The starting design was a 123-residue nanobody (VHH) modelled against an RlpA-like double-psi beta-barrel domain-containing protein from an unclassified Streptomyces. The target sequence may represent a single domain of that protein. All structures and outcomes described here are unverified predictions from a structural model, not measurements.

Target sequence: MHHGKATFYTDAGTGACGKPLDAATQRIVAVAQKWWTTANPNRDPLCHTKVRVTYRGRSITVPVRDKCWGCAPNAIDLGAPAFAKLGNPAQGVLKGVKWKFVR

Starting nanobody: QVQLVESGGGLVQAGGSLRLSCAASGATSSIKIMTWFRQAPGKEREFVAAVAWDTGITTYLPSVKGRFTISRDNAKNTVYLQMSSLKPEDTAVYYCGGSLSEHSIDESSMDYWGQGTQVTVSS

Modelled complex:
């Protein structure tokens, strides 16, 4: 179980897993570069992993589809629709989220 | 509306040191990652180093790790590349890049580029 903050992003393009993504419309997550174990992220085991995020009693589970090069280790960057399930987008940042990798 | 201006390049003997600077001006508050790339004659532009503006987290090209250090001064909106133990193979034009996204440090993902500064390492 990790404790950190959640932010959101809206980028579109080829994600770290080698597939097209659109963070503005998809419930996905980017995790910090620390967690990635392969030089070519397209084949990283994380690309078959999900993250369960809990914030103030609300929980979602979203697939890992992207890498965040600038994130602190326990920060996560959610696709905008995923963030909106947890908190108000106007906040920009949800502090005190709990999250873990799930199968 | 962001301008990036590199400085600090020059001629140096192998084993020497140089410090490159990249000053950012204009609407800089949205920049998430600052990078250095380099391009030797006849080669493609190559990633050298990146620093995340907010967290200070860094990433390096493996061949320069331990010899080059990227750093930032947020108050001056400036990024530095301290280069030491320079080799002739480090000869290139060095470019500063800025990205609005934390999700790629690829050349194609840079939103802003400087004009470049020449580094020449003689043997």
């Amino acid at each position: 179980m990790h404790h950190g903050k959640a932010t959101f992003y809206t980028d579109a393009g080829t994600g770290a897993c080698g597939k097209p993504l659109d963070a503005a419309t998809q419930r996905i997550v980017a995790v910090a570069q620390k967690w990635w174990t392969t030089a070519n992220p397209n084949r990283d085991p994380l690309c078959h992993t999900k993250v369960r995020v809990t914030y103030r009693g609300r929980s979602i589970t979203v697939p890992v589809r992207d890498k965040c090069w600038g994130c602190a280790p326990n920060a996560i960057d959610l696709g905008a629709p995923a963030f909106a399930k947890l908190g108000n987008p106007a906040q920009g940042v949800l502090k005190g989220v709990k999250w873990k990798f799930v199968r | 509306q962001v301008q990036l201006v590199e400085s600090g390049g020059g001629l140096v003997q192998a084993g020497g040191s140089l410090r490159l600077s990249c000053a950012a001006s204009g609407a800089t508050s949205s920049i998430k990652i600052m990078t250095w790339f380099r391009q030797a004659p006849g080669k493609e532009r190559e990633f050298v180093a990146a620093v995340a503006w907010d967290t200070g987290i860094t990433t390096y090209l493996p061949s320069v790790k331990g010899r080059f250090t990227i750093s930032r001064d947020n108050a001056k909106n400036t990024v530095y590349l301290q280069m030491s133990s320079l080799k002739p193979e480090d000869t290139a034009v060095y470019y500063c890049g800025g990205s609005l996204s934390e999700h790629s440090i690829d050349e194609s993902s840079m939103d802003y580029w400087g004009q470049g500064t020449q580094v020449t390492v003689s043997s």

Residues are numbered sequentially along each chain, not by an antibody scheme. The nanobody engaged the target through CDR2 and CDR3. In CDR2, Ala52 and Thr55 met the target's Gly70, while Thr59 lay against its Trp69 and hydrogen-bonded to its Gln33. In CDR3, Ser101 hydrogen-bonded to the target's Asp11, Glu102 and Ile105 lay along its Cys68–Gly70 stretch, and His103 reached its Tyr9, Lys67, Cys68 and Asp77.

## Step 1: position 102

Arginine was introduced in place of Glu102 in CDR3. The glutamate had rested against the target's Cys68 and Gly70 and shared a backbone hydrogen bond with Trp69. Compared with the starting design, the variant showed a predicted gain in affinity and became the current lead. Arg102 still touched Cys68, moved its backbone bond to Gly70 and formed a salt bridge with the target's Asp77. Exchanging a negative charge for a positive one near this aspartate probably explained the gain.

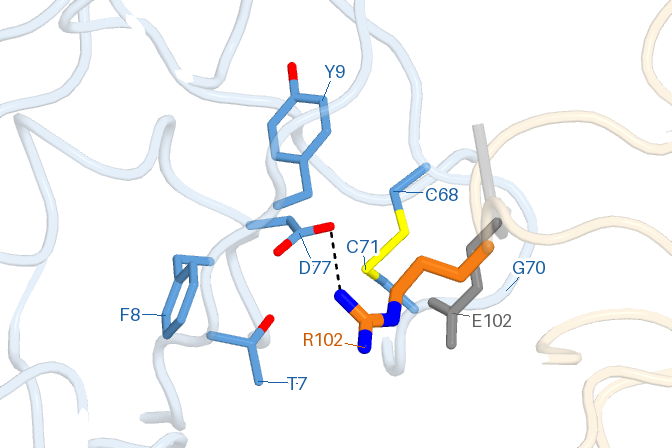
Arginine (orange) in place of Glu102 (gray), with target residues in blue, including Cys68, Gly70 and Asp77. Here and below, any dashes link polar atoms that lie close in one sampled model; the text follows the consensus of the predictions, so the two can differ.

## Step 2: positions 55 and 102

Isoleucine in place of Thr55 was combined with proline in place of Arg102. The threonine had hydrogen-bonded to the backbone of the target's Gly70, and the arginine had paired with Asp77. The change was predicted to hurt binding severely and was discarded. Ile55 touched the target's Ala72 and Pro102 lay against Cys68, Gly70 and Cys71, but neither preserved the old side chain's polar bond. The binder's His103 also lost its bond to Asp77, and Ser101 switched from Asp11 to Asp77. Either replacement could have contributed.

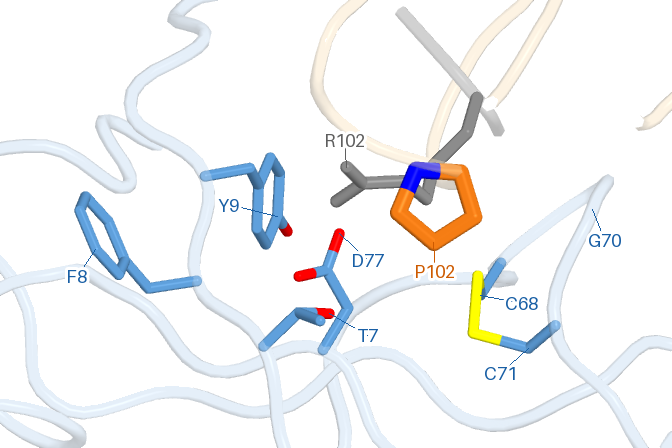
Proline in place of Arg102, with the target's Cys68, Gly70, Cys71 and Asp77.

## Step 3: position 29

Phenylalanine was tried in place of Ser29, a CDR1 residue with no consistent target contact. The replacement was computed to be roughly neutral for affinity and was not retained. The ring likewise found no steady partner, so its added hydrophobic surface apparently went unused.

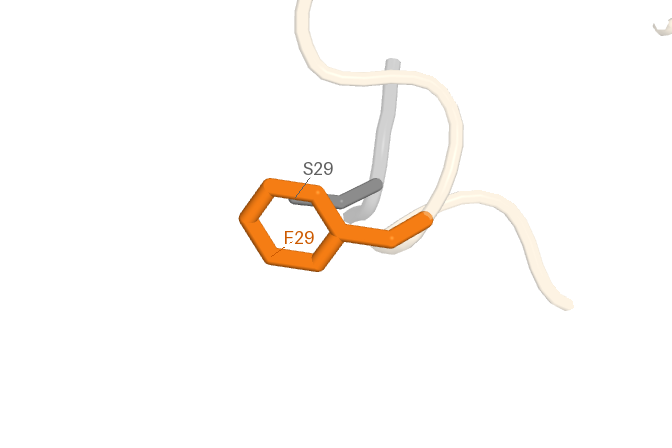
Phenylalanine in place of Ser29, with no target residue near enough to draw.

## Step 4: position 54

Glutamate was put in place of Asp54 in CDR2, which had made no lasting contact with the target. The model suggested that this left affinity higher than before, and the variant became the current lead. Glu54 also stayed clear of the target, but the binder's Arg102 gained a hydrogen bond to the backbone of the target's Phe8. The benefit may have been indirect, although the contacts did not reveal how.

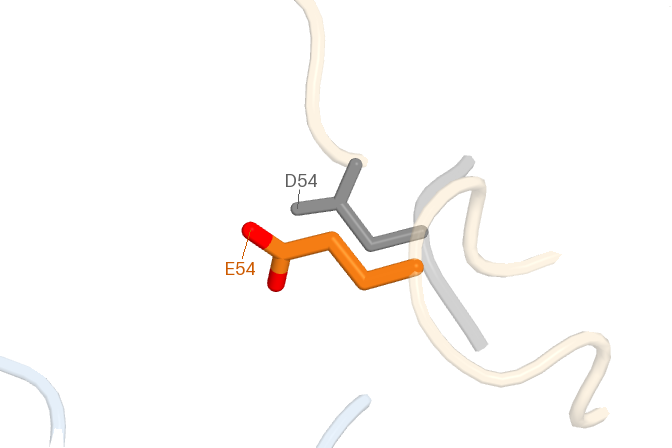
Glutamate in place of Asp54, with no target residue within drawing range.

## Step 5: position 55

Phenylalanine was tested in place of Thr55, which in the current lead bonded to the target's Gly70 backbone and touched Ala72. Our model estimated that this diminished binding, and the threonine was kept. The ring lay against the target's Cys71, Ala72 and Ala75, and the binder's Ile57 gained contact with Cys71 and Ala72. The wider nonpolar contact apparently did not compensate for losing the hydroxyl's hydrogen bond.

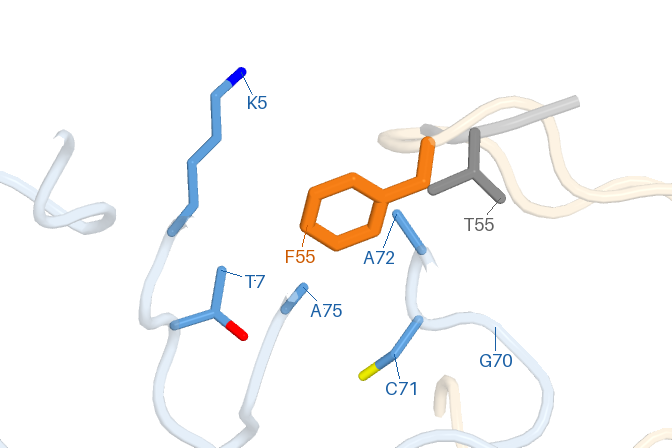
Phenylalanine in place of Thr55, with the target's Gly70, Cys71, Ala72 and Ala75.

## Step 6: positions 57 and 103

Valine in place of Ile57 was paired with glycine in place of His103. The isoleucine had leaned on the target's Trp69. The histidine had fitted against Tyr9, Asp66 and Cys68, hydrogen-bonding to Asp66 and Asp77 and, through its backbone, to Trp69. Relative to the current lead, the variant showed a large predicted loss of affinity and was dropped. The model could not place it reliably on the target. Removal of the well-connected imidazole ring was a plausible cause, but the two replacements were not separated.

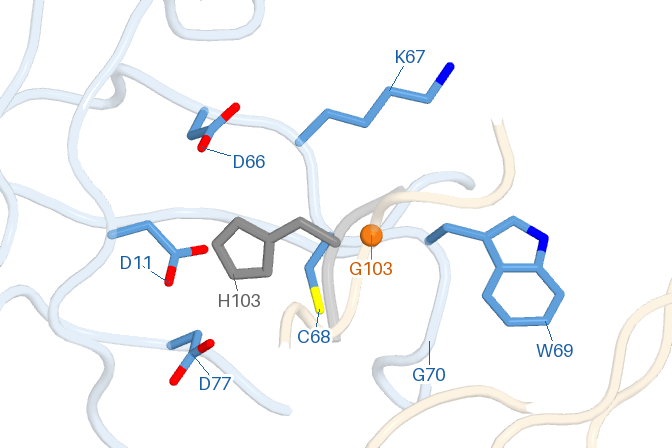
Glycine in place of His103, with the variant laid onto the earlier design's pose beside the target's Asp66, Cys68, Trp69 and Asp77.

## Step 7: position 55

Isoleucine in place of Thr55 was next examined alone, at the residue that bonded to the target's Gly70 and touched Ala72. The change was predicted to hurt binding and was not adopted. Ile55 contacted Cys71 and Ala72 without the hydrogen bond. Elsewhere in the binder, Ala52 lost contact with Gly70 and Arg102 lost its bond to Phe8, although CDR3 picked up other contacts. Isoleucine shares threonine's branching, which again pointed to a role for the hydroxyl. The drop was smaller than in step 2, hinting that proline had added to that loss.

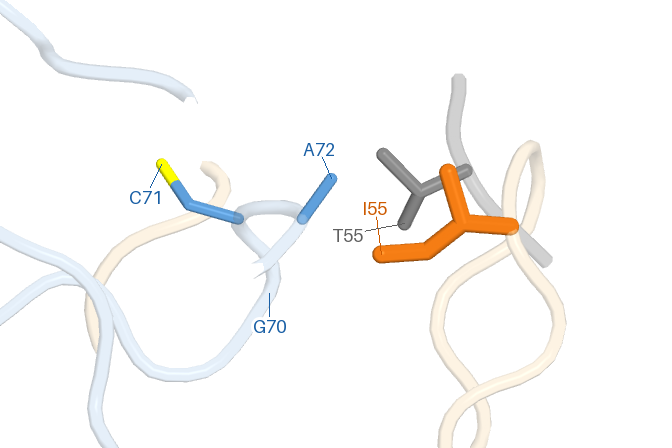
Isoleucine in place of Thr55, with the target's Gly70, Cys71 and Ala72.

## Step 8: positions 58 and 111

Isoleucine in place of Thr58 in CDR2 was combined with arginine in place of Asp111 in CDR3. The threonine had only grazed the target's Trp69, and the aspartate had no steady target contact. Together the replacements were predicted to enhance affinity, and both entered the current lead. Ile58 remained marginal to Trp69 and Arg111 found no regular partner. The contacts did not explain the gain, and neither replacement could be credited individually.

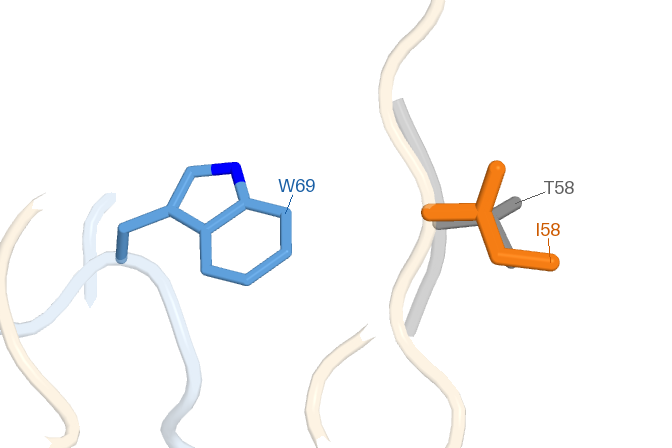
Isoleucine in place of Thr58, with the target's Trp69.

## Step 9: position 55

Serine was introduced in place of Thr55, which now touched the target's Cys71 while bonding to Gly70. The model suggested that affinity was lower than before, so the current lead stood. Ser55 kept the hydrogen bond but lost the Cys71 contact. The binder's Arg102 also disengaged from the target's Thr7 and Phe8, and His103 no longer lay against Asp66. Taken with the phenylalanine and isoleucine results, this implied that the position benefited from both threonine's hydroxyl and its methyl group.

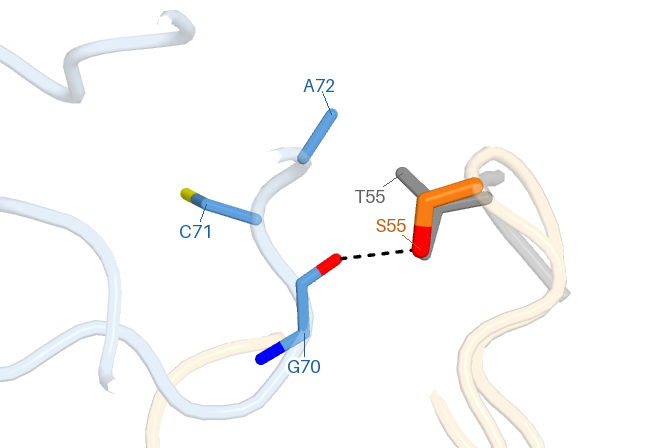
Serine in place of Thr55, with the target's Gly70, Cys71 and Ala72.

## Step 10: position 103

Tyrosine was tried in place of His103, which sat among the target's Tyr9, Asp66, Lys67 and Cys68 and bonded to Asp66 and Asp77. Our model estimated that this greatly diminished binding, and it was set aside. No dependable bound arrangement emerged. Although also aromatic, tyrosine is longer and lacks the ring nitrogens, so it probably could neither fit the site nor reproduce the bonds to the aspartates.

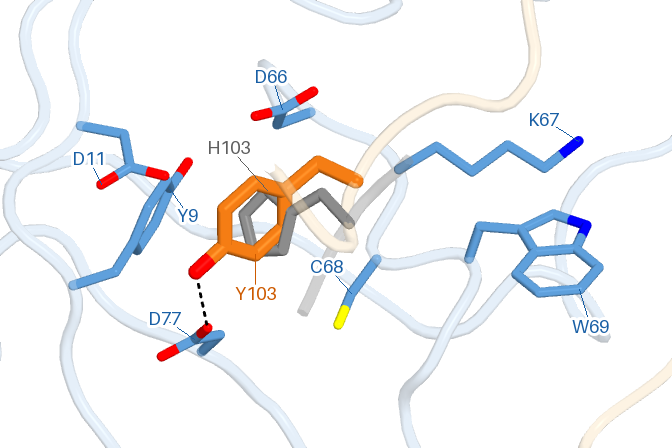
Tyrosine in place of His103, with the target's Tyr9, Asp66, Lys67, Cys68 and Asp77.

## Step 11: positions 58 and 103

Threonine was restored in place of Ile58, at the fringe of the target's Trp69, and asparagine was put in place of His103, the partner of Asp66 and Asp77. Compared with the current lead, the variant showed a steep predicted loss of affinity and was not kept. Thr58 only brushed Trp69. Asn103 retained contact with Tyr9 and Cys68 and the backbone bond to Trp69, but bonded to neither aspartate. Those missing bonds were a likely cause, although the reversion at position 58 may also have contributed.

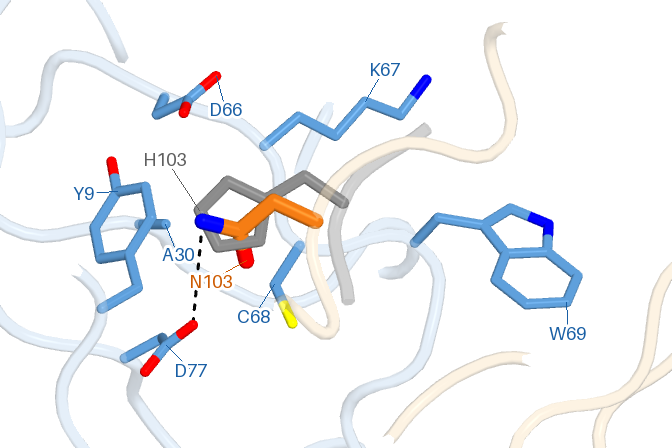
Asparagine in place of His103, with the target's Tyr9, Asp66, Cys68, Trp69 and Asp77.

## Step 12: position 102

Glycine was tested in place of Arg102, whose side chain touched the target's Thr7, bonded to the Phe8 backbone and paired with Asp77. The change was predicted to hurt binding markedly, and arginine stayed. Gly102 made only backbone hydrogen bonds, to the target's Trp69 and Gly70. In line with the glutamate and proline variants, this suggested that backbone pairing could not substitute for a long, positively charged side chain.

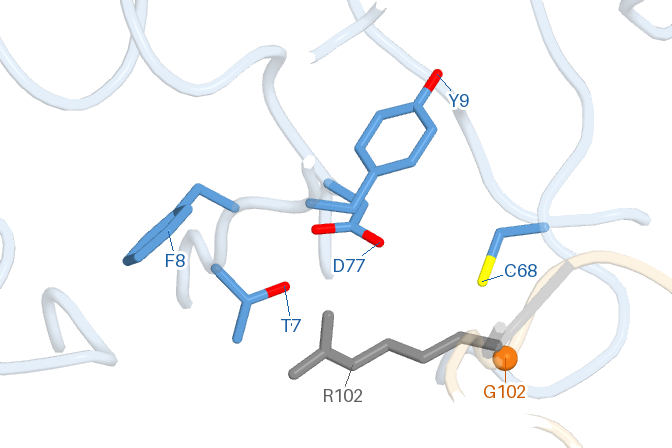
Glycine in place of Arg102, with the target's Thr7, Phe8 and Asp77.

## Step 13: positions 103 and 105

Tryptophan in place of His103 was combined with tyrosine in place of Ile105. The histidine had bridged the target's Asp66 and Asp77, and the isoleucine had rested on Trp69. The replacements were computed to reduce affinity sharply and were discarded. The model gave no trustworthy placement for this variant. Crowding by the larger rings and loss of the histidine's bonds were both plausible, but the share of each replacement was unresolved.

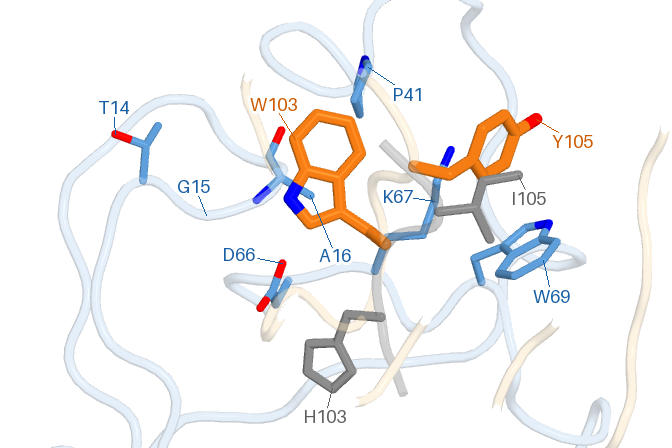
Tryptophan in place of His103 and tyrosine in place of Ile105, with the target's Asp66, Lys67 and Trp69.

## Step 14: position 104

Threonine was put in place of Ser104, a CDR3 residue without a steady target contact. The model suggested that affinity stayed about where it was, and the current lead was unchanged. Thr104 made only glancing contact with the target's Trp69, so the extra methyl group seemed to contribute little.

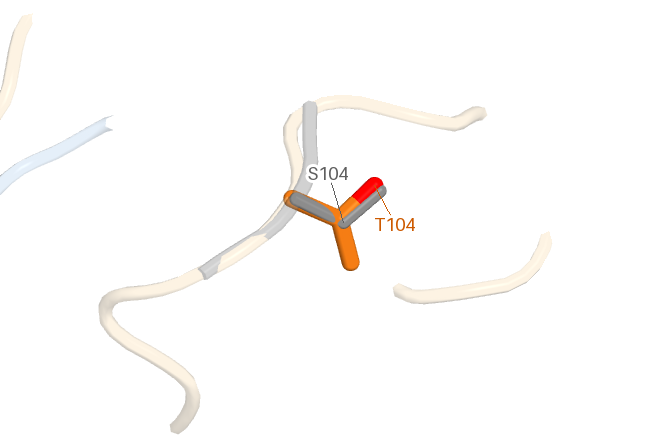
Threonine in place of Ser104, with no target residue close enough to draw.

## Step 15: position 28

Isoleucine was introduced in place of Thr28 in CDR1, which had not consistently touched the target. Our model estimated essentially no change in binding, and the replacement was not carried forward. Ile28 also remained out of contact. As with position 29, this part of CDR1 appeared to lie outside the interface.

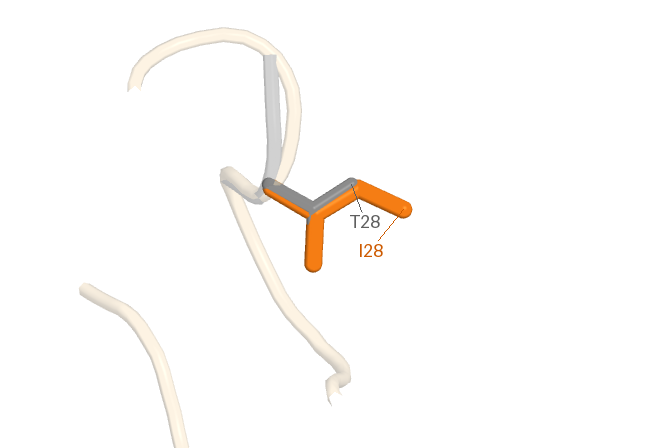
Isoleucine in place of Thr28, with no target residue in drawing range.

## Step 16: position 33

Phenylalanine was tried in place of the binder's Ile33, a CDR1 residue lying against the target's Trp69. Relative to the current lead, the variant showed a large predicted loss of affinity and was dropped. Its position on the target could not be modelled with confidence. The rigid ring may have been too bulky for the space beside Trp69.

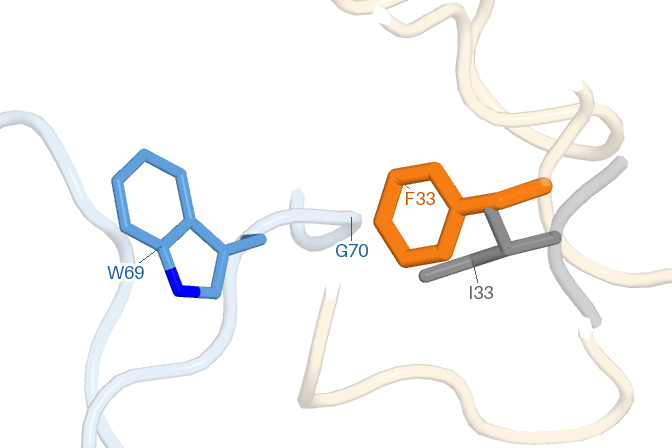
Phenylalanine in place of the binder's Ile33, with the target's Trp69 and Gly70.

## Step 17: position 101

Arginine was tested in place of Ser101, which hydrogen-bonded to the target's Asp11. The change was predicted to hurt binding badly, and serine was retained. Arg101 did form a salt bridge with Asp11. However, the binder's Arg102 traded its bond to the target's Phe8 backbone for one to Thr7, and His103 no longer rested against Asp66. The long side chain probably unsettled its neighbours at a cost greater than the new charge pair was worth.

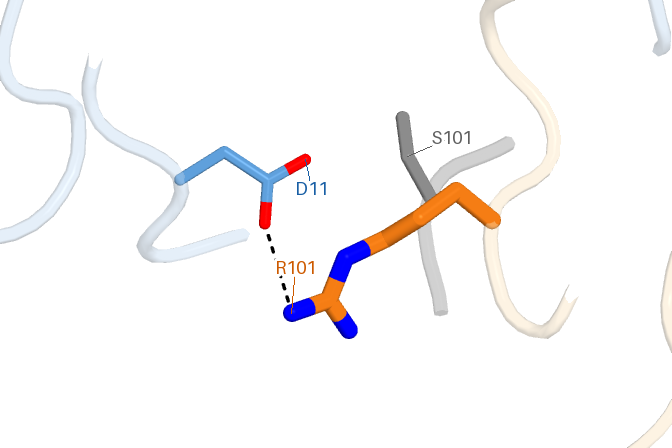
Arginine in place of Ser101, with the target's Asp11.

## Step 18: position 57

Tryptophan was put in place of Ile57, which lay against the target's Trp69 and Cys71. The replacement was predicted to reduce affinity greatly and was not adopted. Trp57 touched the target's Gln33 and Trp69 but lost Cys71. In CDR3, Arg102 lost its bond to Phe8 and His103 no longer lay against Asp66. The bulky indole may have shifted the nanobody enough to loosen these contacts.

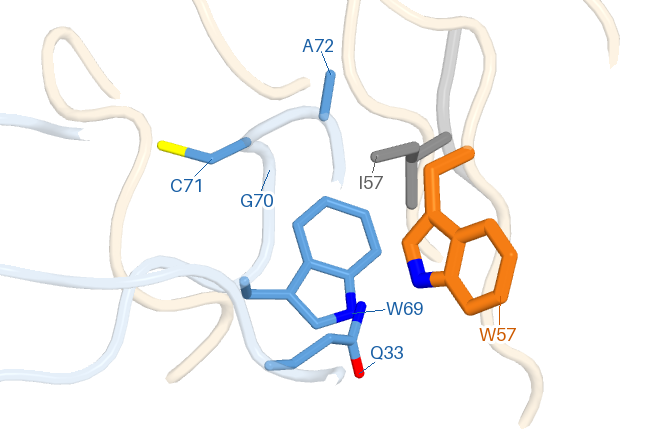
Tryptophan in place of Ile57, with the target's Gln33, Trp69 and Cys71.

## The resulting design and what the target favors

The best design was the lead from step 8, carrying glutamate in place of Asp54, isoleucine in place of Thr58, arginine in place of Glu102 and arginine in place of Asp111. Its interface was modelled with confidence, and its predicted binding was far better than that of the starting design.

Final nanobody: QVQLVESGGGLVQAGGSLRLSCAASGATSSIKIMTWFRQAPGKEREFVAAVAWETGIITYLPSVKGRFTISRDNAKNTVYLQMSSLKPEDTAVYYCGGSLSRHSIDESSMRYWGQGTQVTVSS

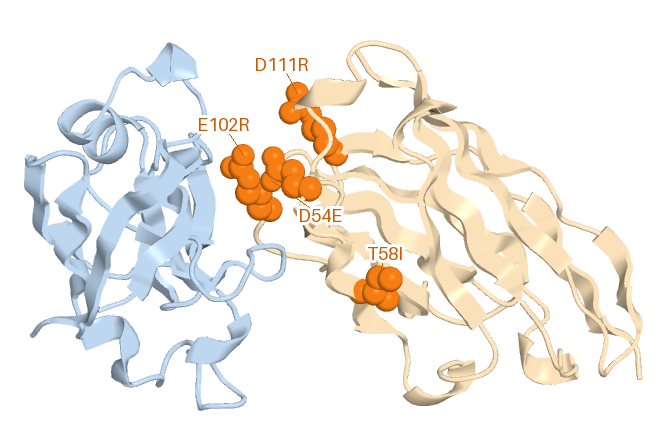
The whole final complex, with the target in pale blue, the binder in pale orange and the side chains that differ from the start as orange spheres.

In CDR3, the predictions favored precise polar contacts with the target's aspartates. Binder position 102 called for arginine, which paired with Asp77 and reached the Thr7–Phe8 strand. Position 103 called for histidine, which bonded to both Asp66 and Asp77, and every variant lacking it fared far worse. Position 101 favored a small serine over arginine opposite Asp11.

Around the target's Trp69–Cys71 loop, the predictions favored compact side chains. The binder's Ile33, Ala50, Ala52, Ile57, Thr59 and Ile105 surrounded Trp69, with Thr59 also hydrogen-bonding to it. Position 55 preferred threonine, which combined a bond to Gly70 with contact against Cys71. Glu54 and the Ile58–Arg111 pair were favored for reasons that remained unclear, while the replacements at positions 28, 29 and 104 made little difference. The changes to avoid, by these predictions, were large aromatic rings at positions 33, 55, 57 and 103, and any replacement that gave up the polar bonds of Thr55, Arg102 or His103.